The target was a DUF4367 domain-containing protein.

Target sequence: MKDIITLFLLIFISYNFGYSQLNTIDSFEIKLSEIPTEYISHDKLECRSIQSNLLYESPEMYSFILGNVIEKRFQTFEYEATKGSILYFEFDKEAEKGKGFIESLLWGATESNEAHPEIVITKGNVLIVLSFPYQSEIGITLSEILNDKLKDL

Starting minibinder sequence: NSAAREELRKHARKASEAEQIVADVEAKYRRRRDSGNPDEEDVRKYYEFLQAVKDVAVRRRREYERAAAENQ

Folding the sequences together gives this model.
């Protein structure tokens, strides 16, 4: 009796945690219905700086800042020959505390600039990095869509 | 005043935190560099990352020093 109840509890906990982790990025990830129809989706990573590319390729290097990476995903969009990527990360701890440090690393400065245009968004254990040309219409529009989605969460 | 002192303490804390992260990254870099069979690409990536973290720490220390001078 006791061992069967314990087994069911372990299965239930594992099942719910697994689904919750998968749904976290799915809740934030931009859907094609949410963006202008003129935006083209691509399958290749197109980061605008070496630093954002390194973060996506090797997020484990950042673990003492962000904790351990649980999952990562990217989307690449293009509008009028301007391309960039959105990077999504789930970490095993709050991302907000590391946000300012990650921004400083990505920018190599106290604020974003033409060479390092990244926009960083955090919510709970999720870190989102938009890597589009500096002050581009597409980058600004996508960041606004993501911020609006985050208001509902 | 107490608001100015709190702001200065925030700068000091941010600088100290970055300097602690430098120490941690440096230890990881040295462990990889000095291993029995180092992966050259991994060592290079950690060296470059260490330099980036040092730059953040230097900038934060400068911000603290500027704030301290203004608070005199």
């Amino acid at each position: 009796m006791k061992d069967i109840i314990t087994l069911f509890l372990l299965i239930f906990i594992s099942y719910n945690f697994g689904y919750s982790q998968l749904n976290t990025i799915d809740s934030f990830e931009i859907k094609l219905s949410e963006i202008p129809t003129e935006y083209i989706s691509h399958d290749k990573l197109e980061c605008r700086s070496i630093q954002s590319n390194l973060l996506y390729e090797s997020p484990e290097m950042y673990s003492f800042i962000l904790g351990n990476v649980i999952e990562k995903r990217f989307q690449t969009f293009e509008y009028e020959a301007t391309k960039g990527s959105i990077l999504y990360f789930e970490f095993d701890k709050e991302a907000e505390k590391g946000k300012g440090f990650i921004e400083s690393l990505l920018w190599g400065a106290t604020e974003s600039n033409e060479a390092h245009p990244e926009i960083v968004i955090t919510k709970g254990n999720v870190l989102i990095v938009l890597s589009f040309p500096y002050q581009s219409e597409i980058g600004i529009t996508l960041s606004e869509i993501l911020n609006d989605k985050l208001k509902d969460l | 005043n107490s608001a100015a002192r709190e702001e200065l303490r925030k700068h000091a804390r941010k600088a100290s935190e970055a300097e602690q992260i430098v120490a941690d990254v440096e230890a990881k870099y040295r462990r990889r560099r000095d291993s029995g069979n180092p992966d050259e690409e991994d060592v290079r990536k950690y060296y470059e990352f260490l330099q980036a973290v040092k730059d953040v720490a230097v900038r934060r220390r400068r911000e603290y020093e500027r704030a301290a001078a203004e608070n005199q």

Nothing was measured at the bench; all structures and effects on binding are computed predictions.

## Mutant 1: Ile21Val/Ala52Arg/Val56Ala

With Ile21Val/Ala52Arg/Val56Ala in the binder, predicted affinity fell sharply. In the starting design, Ile21 on helix 1 lay against target Phe101, while on helix 2 Val56 met target Phe101, Ser104 and Leu105, and Ala52 grazed Leu105. The mutant could not be placed reliably on the target. Trimming two nonpolar side chains and adding a long, charged one probably suited this hydrophobic patch poorly, though the edits were not separated. The starting design remained the parent sequence.

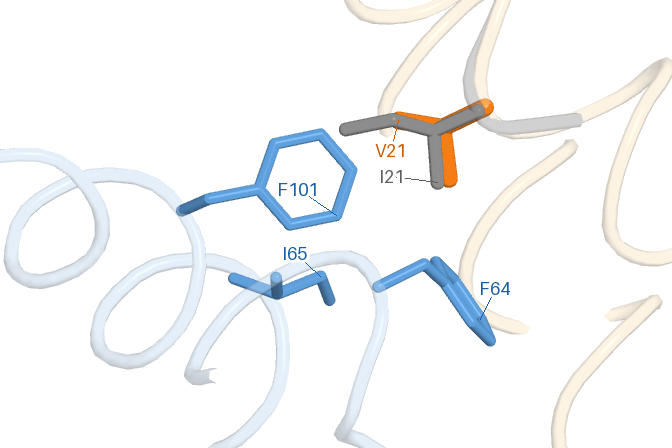
Ile21Val is overlaid on the earlier design's pose, with the old side chain in gray, the new one in orange and target Phe64, Ile65 and Phe101 in blue. In every panel, a dashed line is a polar contact in that particular model; the text goes by what most predictions agree on, which may be fewer bonds.

## Mutant 2: Lys45Ala

Lys45Ala was predicted to be severely damaging and was dropped. From helix 2, the lysine had hydrogen-bonded to target Ser58 and rested against target Leu54 and Met61. With alanine, no dependable binding mode emerged. Lysine offers both a hydrocarbon stem and a terminal hydrogen-bond donor, and a methyl group presumably replaced neither.

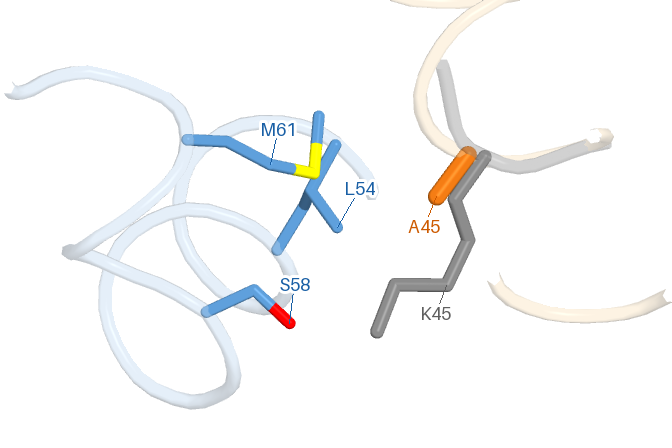
Lys45Ala is overlaid on the earlier pose beside target Leu54, Ser58 and Met61.

## Mutant 3: Ala18Met

Ala18Met was far inferior to the parent sequence by the score and was discarded. Methionine at this helix 1 position still touched target Phe101, as alanine had, but the binder shifted. Its Val25 and Lys28 lost target Phe64, and its Val56 lost Phe101. The longer side chain may have acted as a wedge, keeping its own contact at the expense of others.

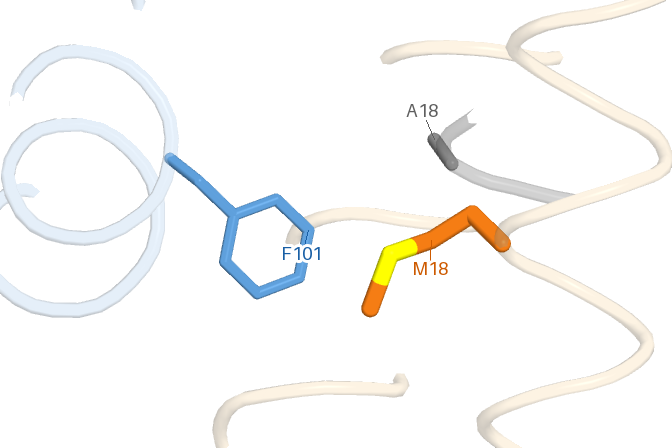
Ala18Met is shown with target Phe101.

## Mutant 4: Val53Leu

Val53Leu left predicted affinity about level, so the parent sequence stood. The valine, on helix 2, had contacted target Leu105, and leucine reached target Phe101 as well. Meanwhile, binder Val25 and Lys28 came away from target Phe64. The local gain and the distant loss may have cancelled out.

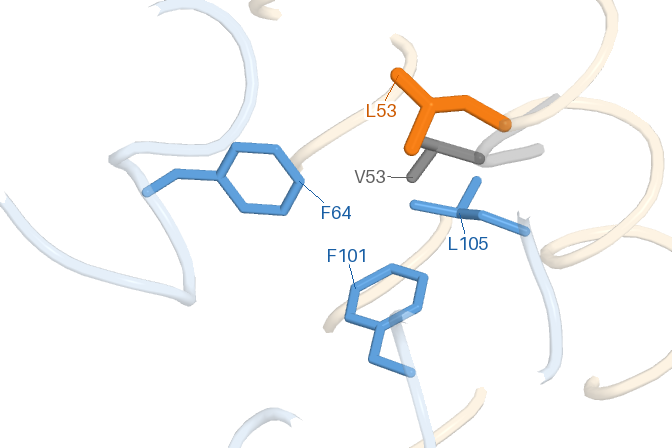
Val53Leu is shown with target Phe64, Phe101 and Leu105.

## Mutant 5: Lys45Glu

The predicted effect of Lys45Glu was strongly negative, and the edit was not kept. No credible complex was found to compare with the lysine's contacts at target Leu54, Ser58 and Met61. Glutamate is shorter, oppositely charged and normally unable to donate a hydrogen bond from its side chain. Since neutral alanine had also fared badly, losing the lysine seemed a simpler explanation than charge repulsion.

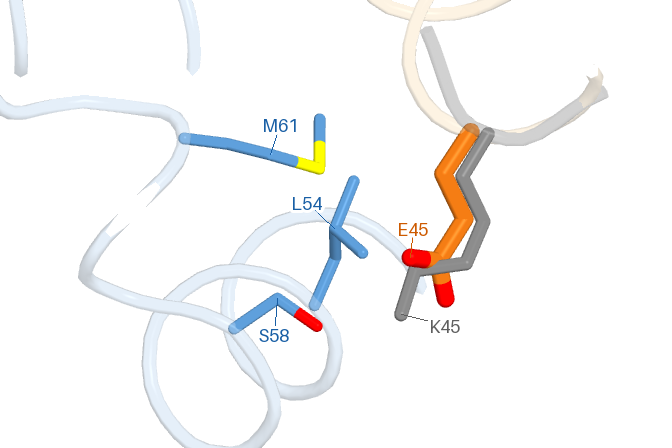
Lys45Glu is superimposed on the earlier pose with target Leu54, Ser58 and Met61.

## Mutant 6: Ala18Leu

Ala18Leu made predicted affinity fall steeply, and alanine was retained. The small methyl group had sat against target Phe101, whereas the leucine mutant had no trustworthy placement. Together with the methionine result, this suggested that there was little room beside the ring, even for a side chain of compatible, nonpolar chemistry.

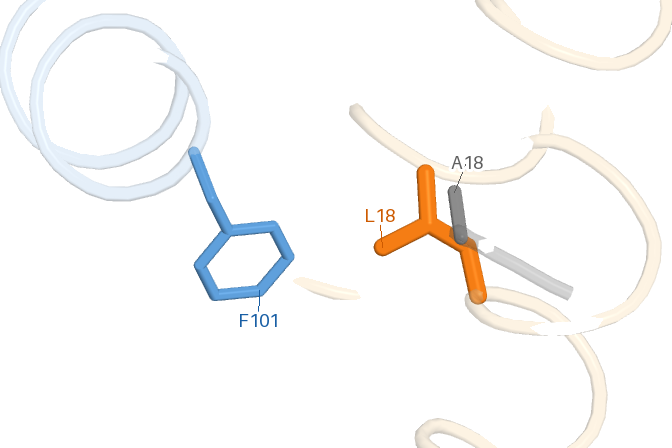
Ala18Leu is shown beside target Phe101.

## Mutant 7: Ala18Ile/Val56Ala/Arg60Ile

By the score, Ala18Ile/Val56Ala/Arg60Ile was greatly inferior, and it was set aside. All three original residues had touched target Phe101, with Val56 also reaching target Ser104 and Leu105. The mutant's position on the target was uncertain. Crowding at binder position 18 could have been enough, so the result said little about the two helix 2 edits.

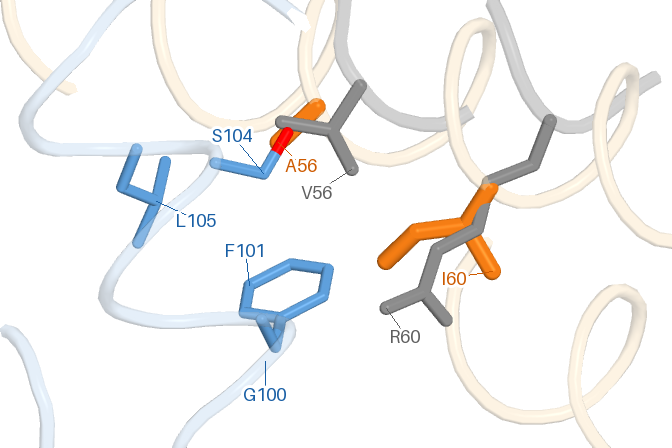
Val56Ala/Arg60Ile is shown with target Gly100, Phe101, Ser104 and Leu105.

## Mutant 8: Ala52Leu

Ala52Leu was predicted to be tolerated, with no clear gain, and the parent sequence stayed as it was. Alanine had only brushed target Leu105, and leucine settled against target Gln51 instead. This helix 2 position apparently had room for a larger side chain, but the new partner was polar and may have offered a leucine little.

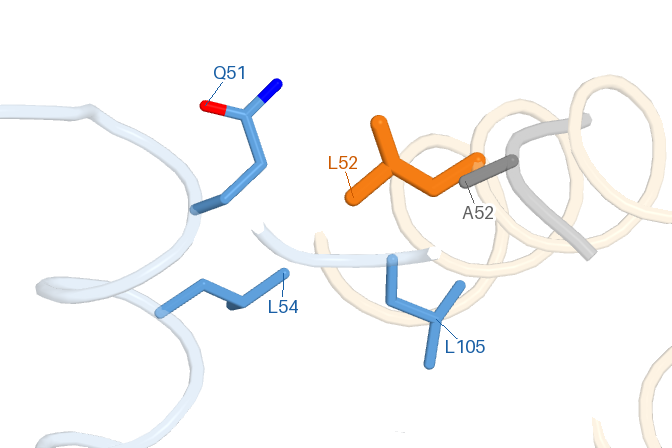
Ala52Leu is shown with target Gln51, Leu54 and Leu105.

## Mutant 9: Lys28Asn/Arg60Lys/Ala68Val

Lys28Asn/Arg60Lys/Ala68Val had a negative predicted effect and was not adopted. Lys28 on helix 1 had leaned on target Phe64, and Arg60 on helix 2 on target Phe101. The binder moved, and neither replacement held a lasting contact; its position 68 had none before or after. Losing a contact with each aromatic ring was a plausible cause, although no single edit could be blamed.

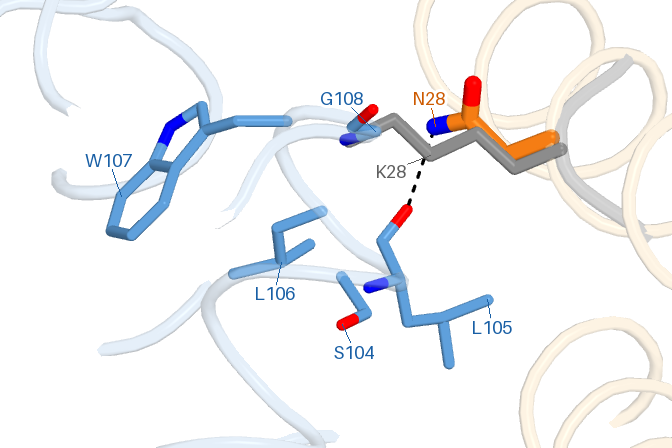
Lys28Asn is shown with the old binder overlaid on the new pose, alongside target Ser104, Leu105, Leu106, Trp107 and Gly108.

## Mutant 10: Tyr46Trp/Ala52Gly

With Tyr46Trp/Ala52Gly, predicted affinity rose, and the mutant became the parent sequence. Tyr46 on helix 2 had contacted target Met61, while tryptophan spanned both Met61 and target Phe64. Glycine at binder position 52 skimmed target Leu105 much as alanine had. The broader indole ring may have covered this nonpolar surface better, but neither edit was tried alone.

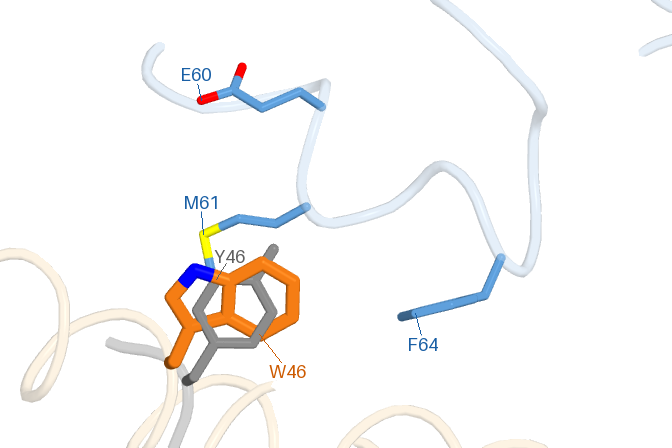
Tyr46Trp is shown with target Glu60, Met61 and Phe64.

## Mutant 11: Trp46Ser/Phe49Thr/Glu63Gln

Trp46Ser/Phe49Thr/Glu63Gln was predicted to be highly damaging and was rejected. Along helix 2, Trp46 had covered target Met61 and Phe64, Phe49 had nestled among target Met61, Tyr62 and Leu105, and Glu63 had only a glancing contact with target Thr110. The mutant yielded no reliable bound structure. Exchanging two aromatics for small polar residues probably removed much of the interface's hydrophobic core.

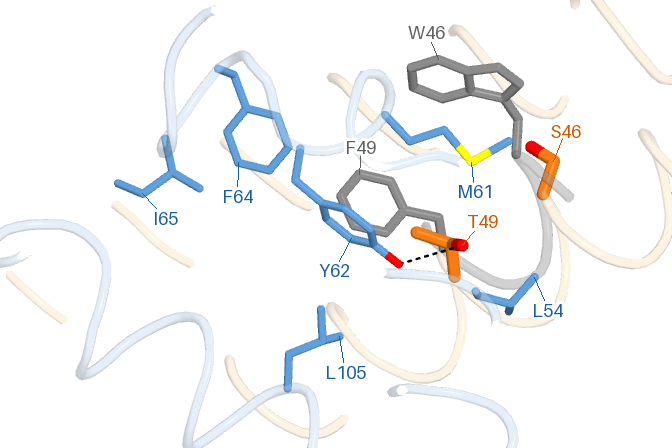
Trp46Ser/Phe49Thr is shown with target Leu54, Met61, Tyr62, Phe64, Ile65 and Leu105.

## Mutant 12: Arg60Trp

Arg60Trp was superior by the score and entered the parent sequence. Arginine had touched only Phe101 on the target, whereas tryptophan lay across Gly100, Phe101 and Ser104. Binder Arg59 also gained a further hydrogen bond to target Ser104, while binder Lys45 lost target Leu54. Glycine leaves a shallow opening on a helix surface, and a flat indole likely fitted well there, next to the phenylalanine. As a lone edit, this one could be credited with the gain.

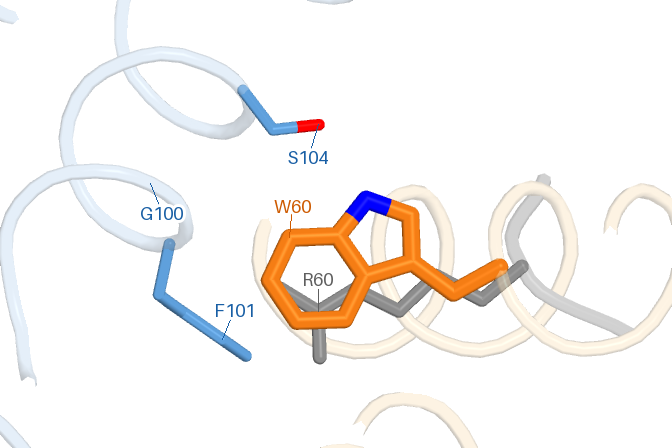
Arg60Trp is shown with target Gly100, Phe101 and Ser104.

## Mutant 13: Glu41Asp

The predicted effect of Glu41Asp was essentially neutral, and glutamate was kept. Neither residue at this helix 2 position engaged the target consistently. That fitted an edit that preserved the charge and shortened a side chain outside the interface.

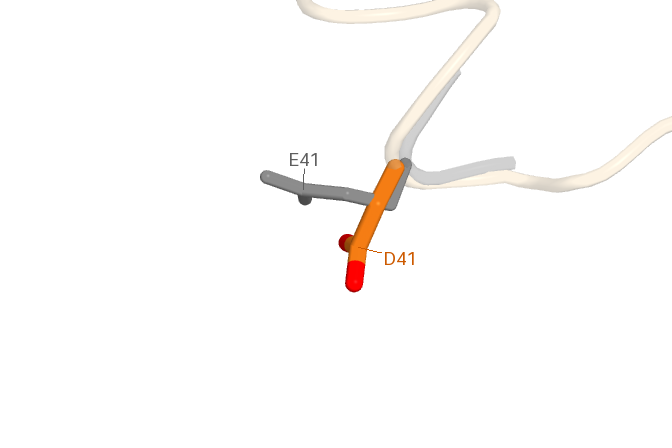
Glu41Asp is shown with no target residue near enough to draw.

## Mutant 14: Ala18Pro/Lys45Phe/Val53Ala

Ala18Pro/Lys45Phe/Val53Ala brought a large fall in predicted affinity and went no further. In the parent sequence, Ala18 met target Phe101, Lys45 engaged target Ser58 and Met61, and Val53 touched target Phe101 and Leu105. No convincing arrangement was found for the mutant. Proline can distort a helix, phenylalanine cannot supply lysine's hydrogen bond, and alanine fills less space than valine, so any of the three could have contributed.

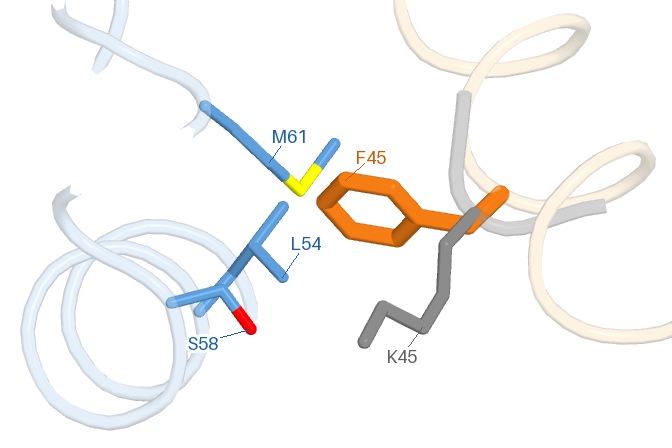
Lys45Phe is overlaid on the earlier pose with target Leu54, Ser58 and Met61.

## Mutant 15: Ala18Tyr/Lys45Ser/Arg59Glu

Ala18Tyr/Lys45Ser/Arg59Glu was far inferior by the score, leaving the parent sequence unchanged. Tyr18 kept the contact with target Phe101, but Ser45 lost the hydrogen bond to target Ser58 and scarcely reached target Leu54 and Met61. Arg59 on helix 2 had hydrogen-bonded to the target's Ser104 side chain and the backbone of Ser104 and Gly108, while lying along Gly108 and Ala109. Glutamate, which cannot donate to backbone carbonyls as arginine does, kept only Ala109.

Contacts also changed elsewhere. Target Phe64 exchanged binder Asp24 and Val25 for Ile21 and Phe49, binder Ile21 left target Ile65, and binder Glu48 gained a backbone hydrogen bond with target Gln51. The new contacts apparently did not make up for the lost ones and the likely crowding at binder position 18.

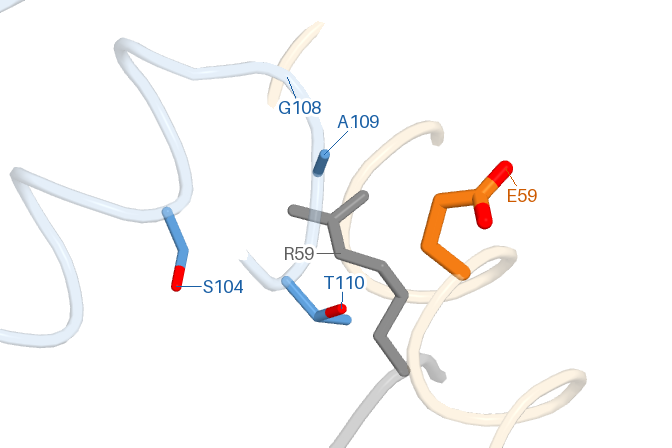
Arg59Glu is shown with target Ser104, Gly108, Ala109 and Thr110.

## Mutant 16: Arg9Ala/Lys28Val/Arg31Glu

Arg9Ala/Lys28Val/Arg31Glu was predicted to be advantageous, and all three helix 1 edits were carried forward. Valine at position 28 rested on target Phe64, as lysine had, and positions 9 and 31 had no persistent target contact in either design. The contacts therefore did not explain the gain. A compact nonpolar residue may have suited the ring better, or the shift toward negative charge may have helped, but neither idea was tested separately.

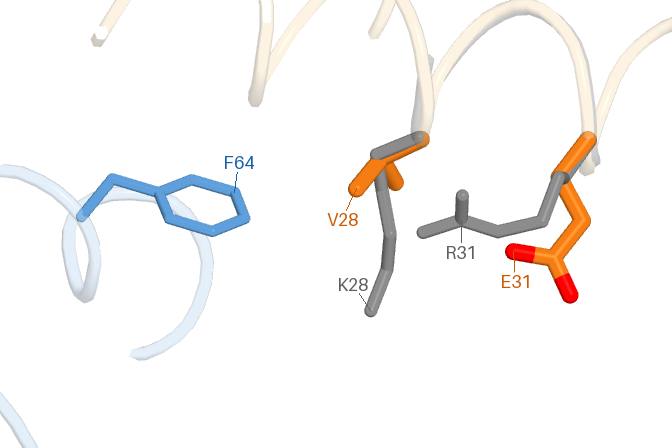
Lys28Val/Arg31Glu is shown with target Phe64.

## Mutant 17: Gly36Leu

Gly36Leu was on a par with the parent sequence by the score and was not taken up. This position lay in the loop between the binder's helices, where neither residue made a stable contact with the target. The loop seemed to accept a bulkier, less flexible residue.

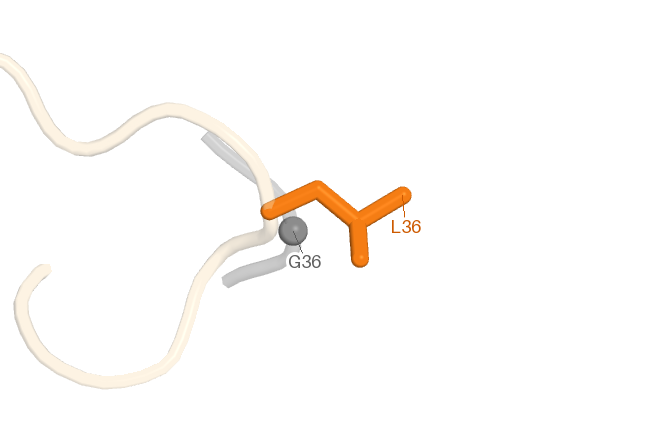
Gly36Leu is shown with no target residue close enough to appear.

## What the predictions favored

The best design was mutant 16, far superior to the start by the score and with a confidently predicted interface. It carried Arg9Ala/Lys28Val/Arg31Glu/Tyr46Trp/Ala52Gly/Arg60Trp.

Final sequence: NSAAREELAKHARKASEAEQIVADVEAVYRERRDSGNPDEEDVRKWYEFLQGVKDVAVRWRREYERAAAENQ

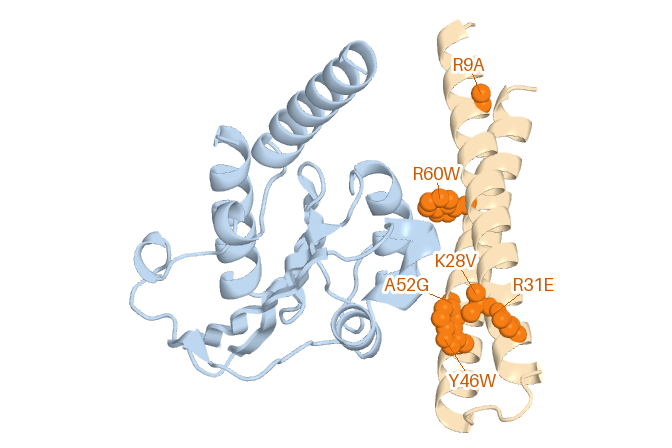
The whole final complex is shown with the target in pale blue, the binder in pale orange and the side chains that differ from the start as orange spheres.

The predictions favored a largely nonpolar face built from both binder helices. Target Phe101 was surrounded by binder Ala18, Ile21, Val53, Val56 and Trp60, with the two valines also covering target Leu105. Size mattered here: position 18 did best as alanine, position 53 accepted valine or leucine, and position 60 benefited from a broad aromatic ring. Around target Met61, the preferred binder residues were the aromatics Trp46 and Phe49, the latter also reaching target Tyr62 and Leu105. Binder Asp24, Val25 and Val28 lined target Phe64, which Trp46 no longer contacted in the final model. Trp46 and Val28 both arrived with other edits, so their individual value remained uncertain.

Two long hydrogen-bond donors flanked this face: Lys45 for target Ser58, and Arg59 for target Ser104 and Gly108. Single edits supported keeping the lysine, while the case for the arginine rested on its contacts and one combined mutant. Binder positions 36, 41 and 52 tolerated the single edits tried, without benefit. The predictions argued most directly against enlarging Ala18 or replacing Lys45 and, from combined edits only, against shrinking the central nonpolar residues, putting small polar side chains at 46 and 49, or making position 59 acidic.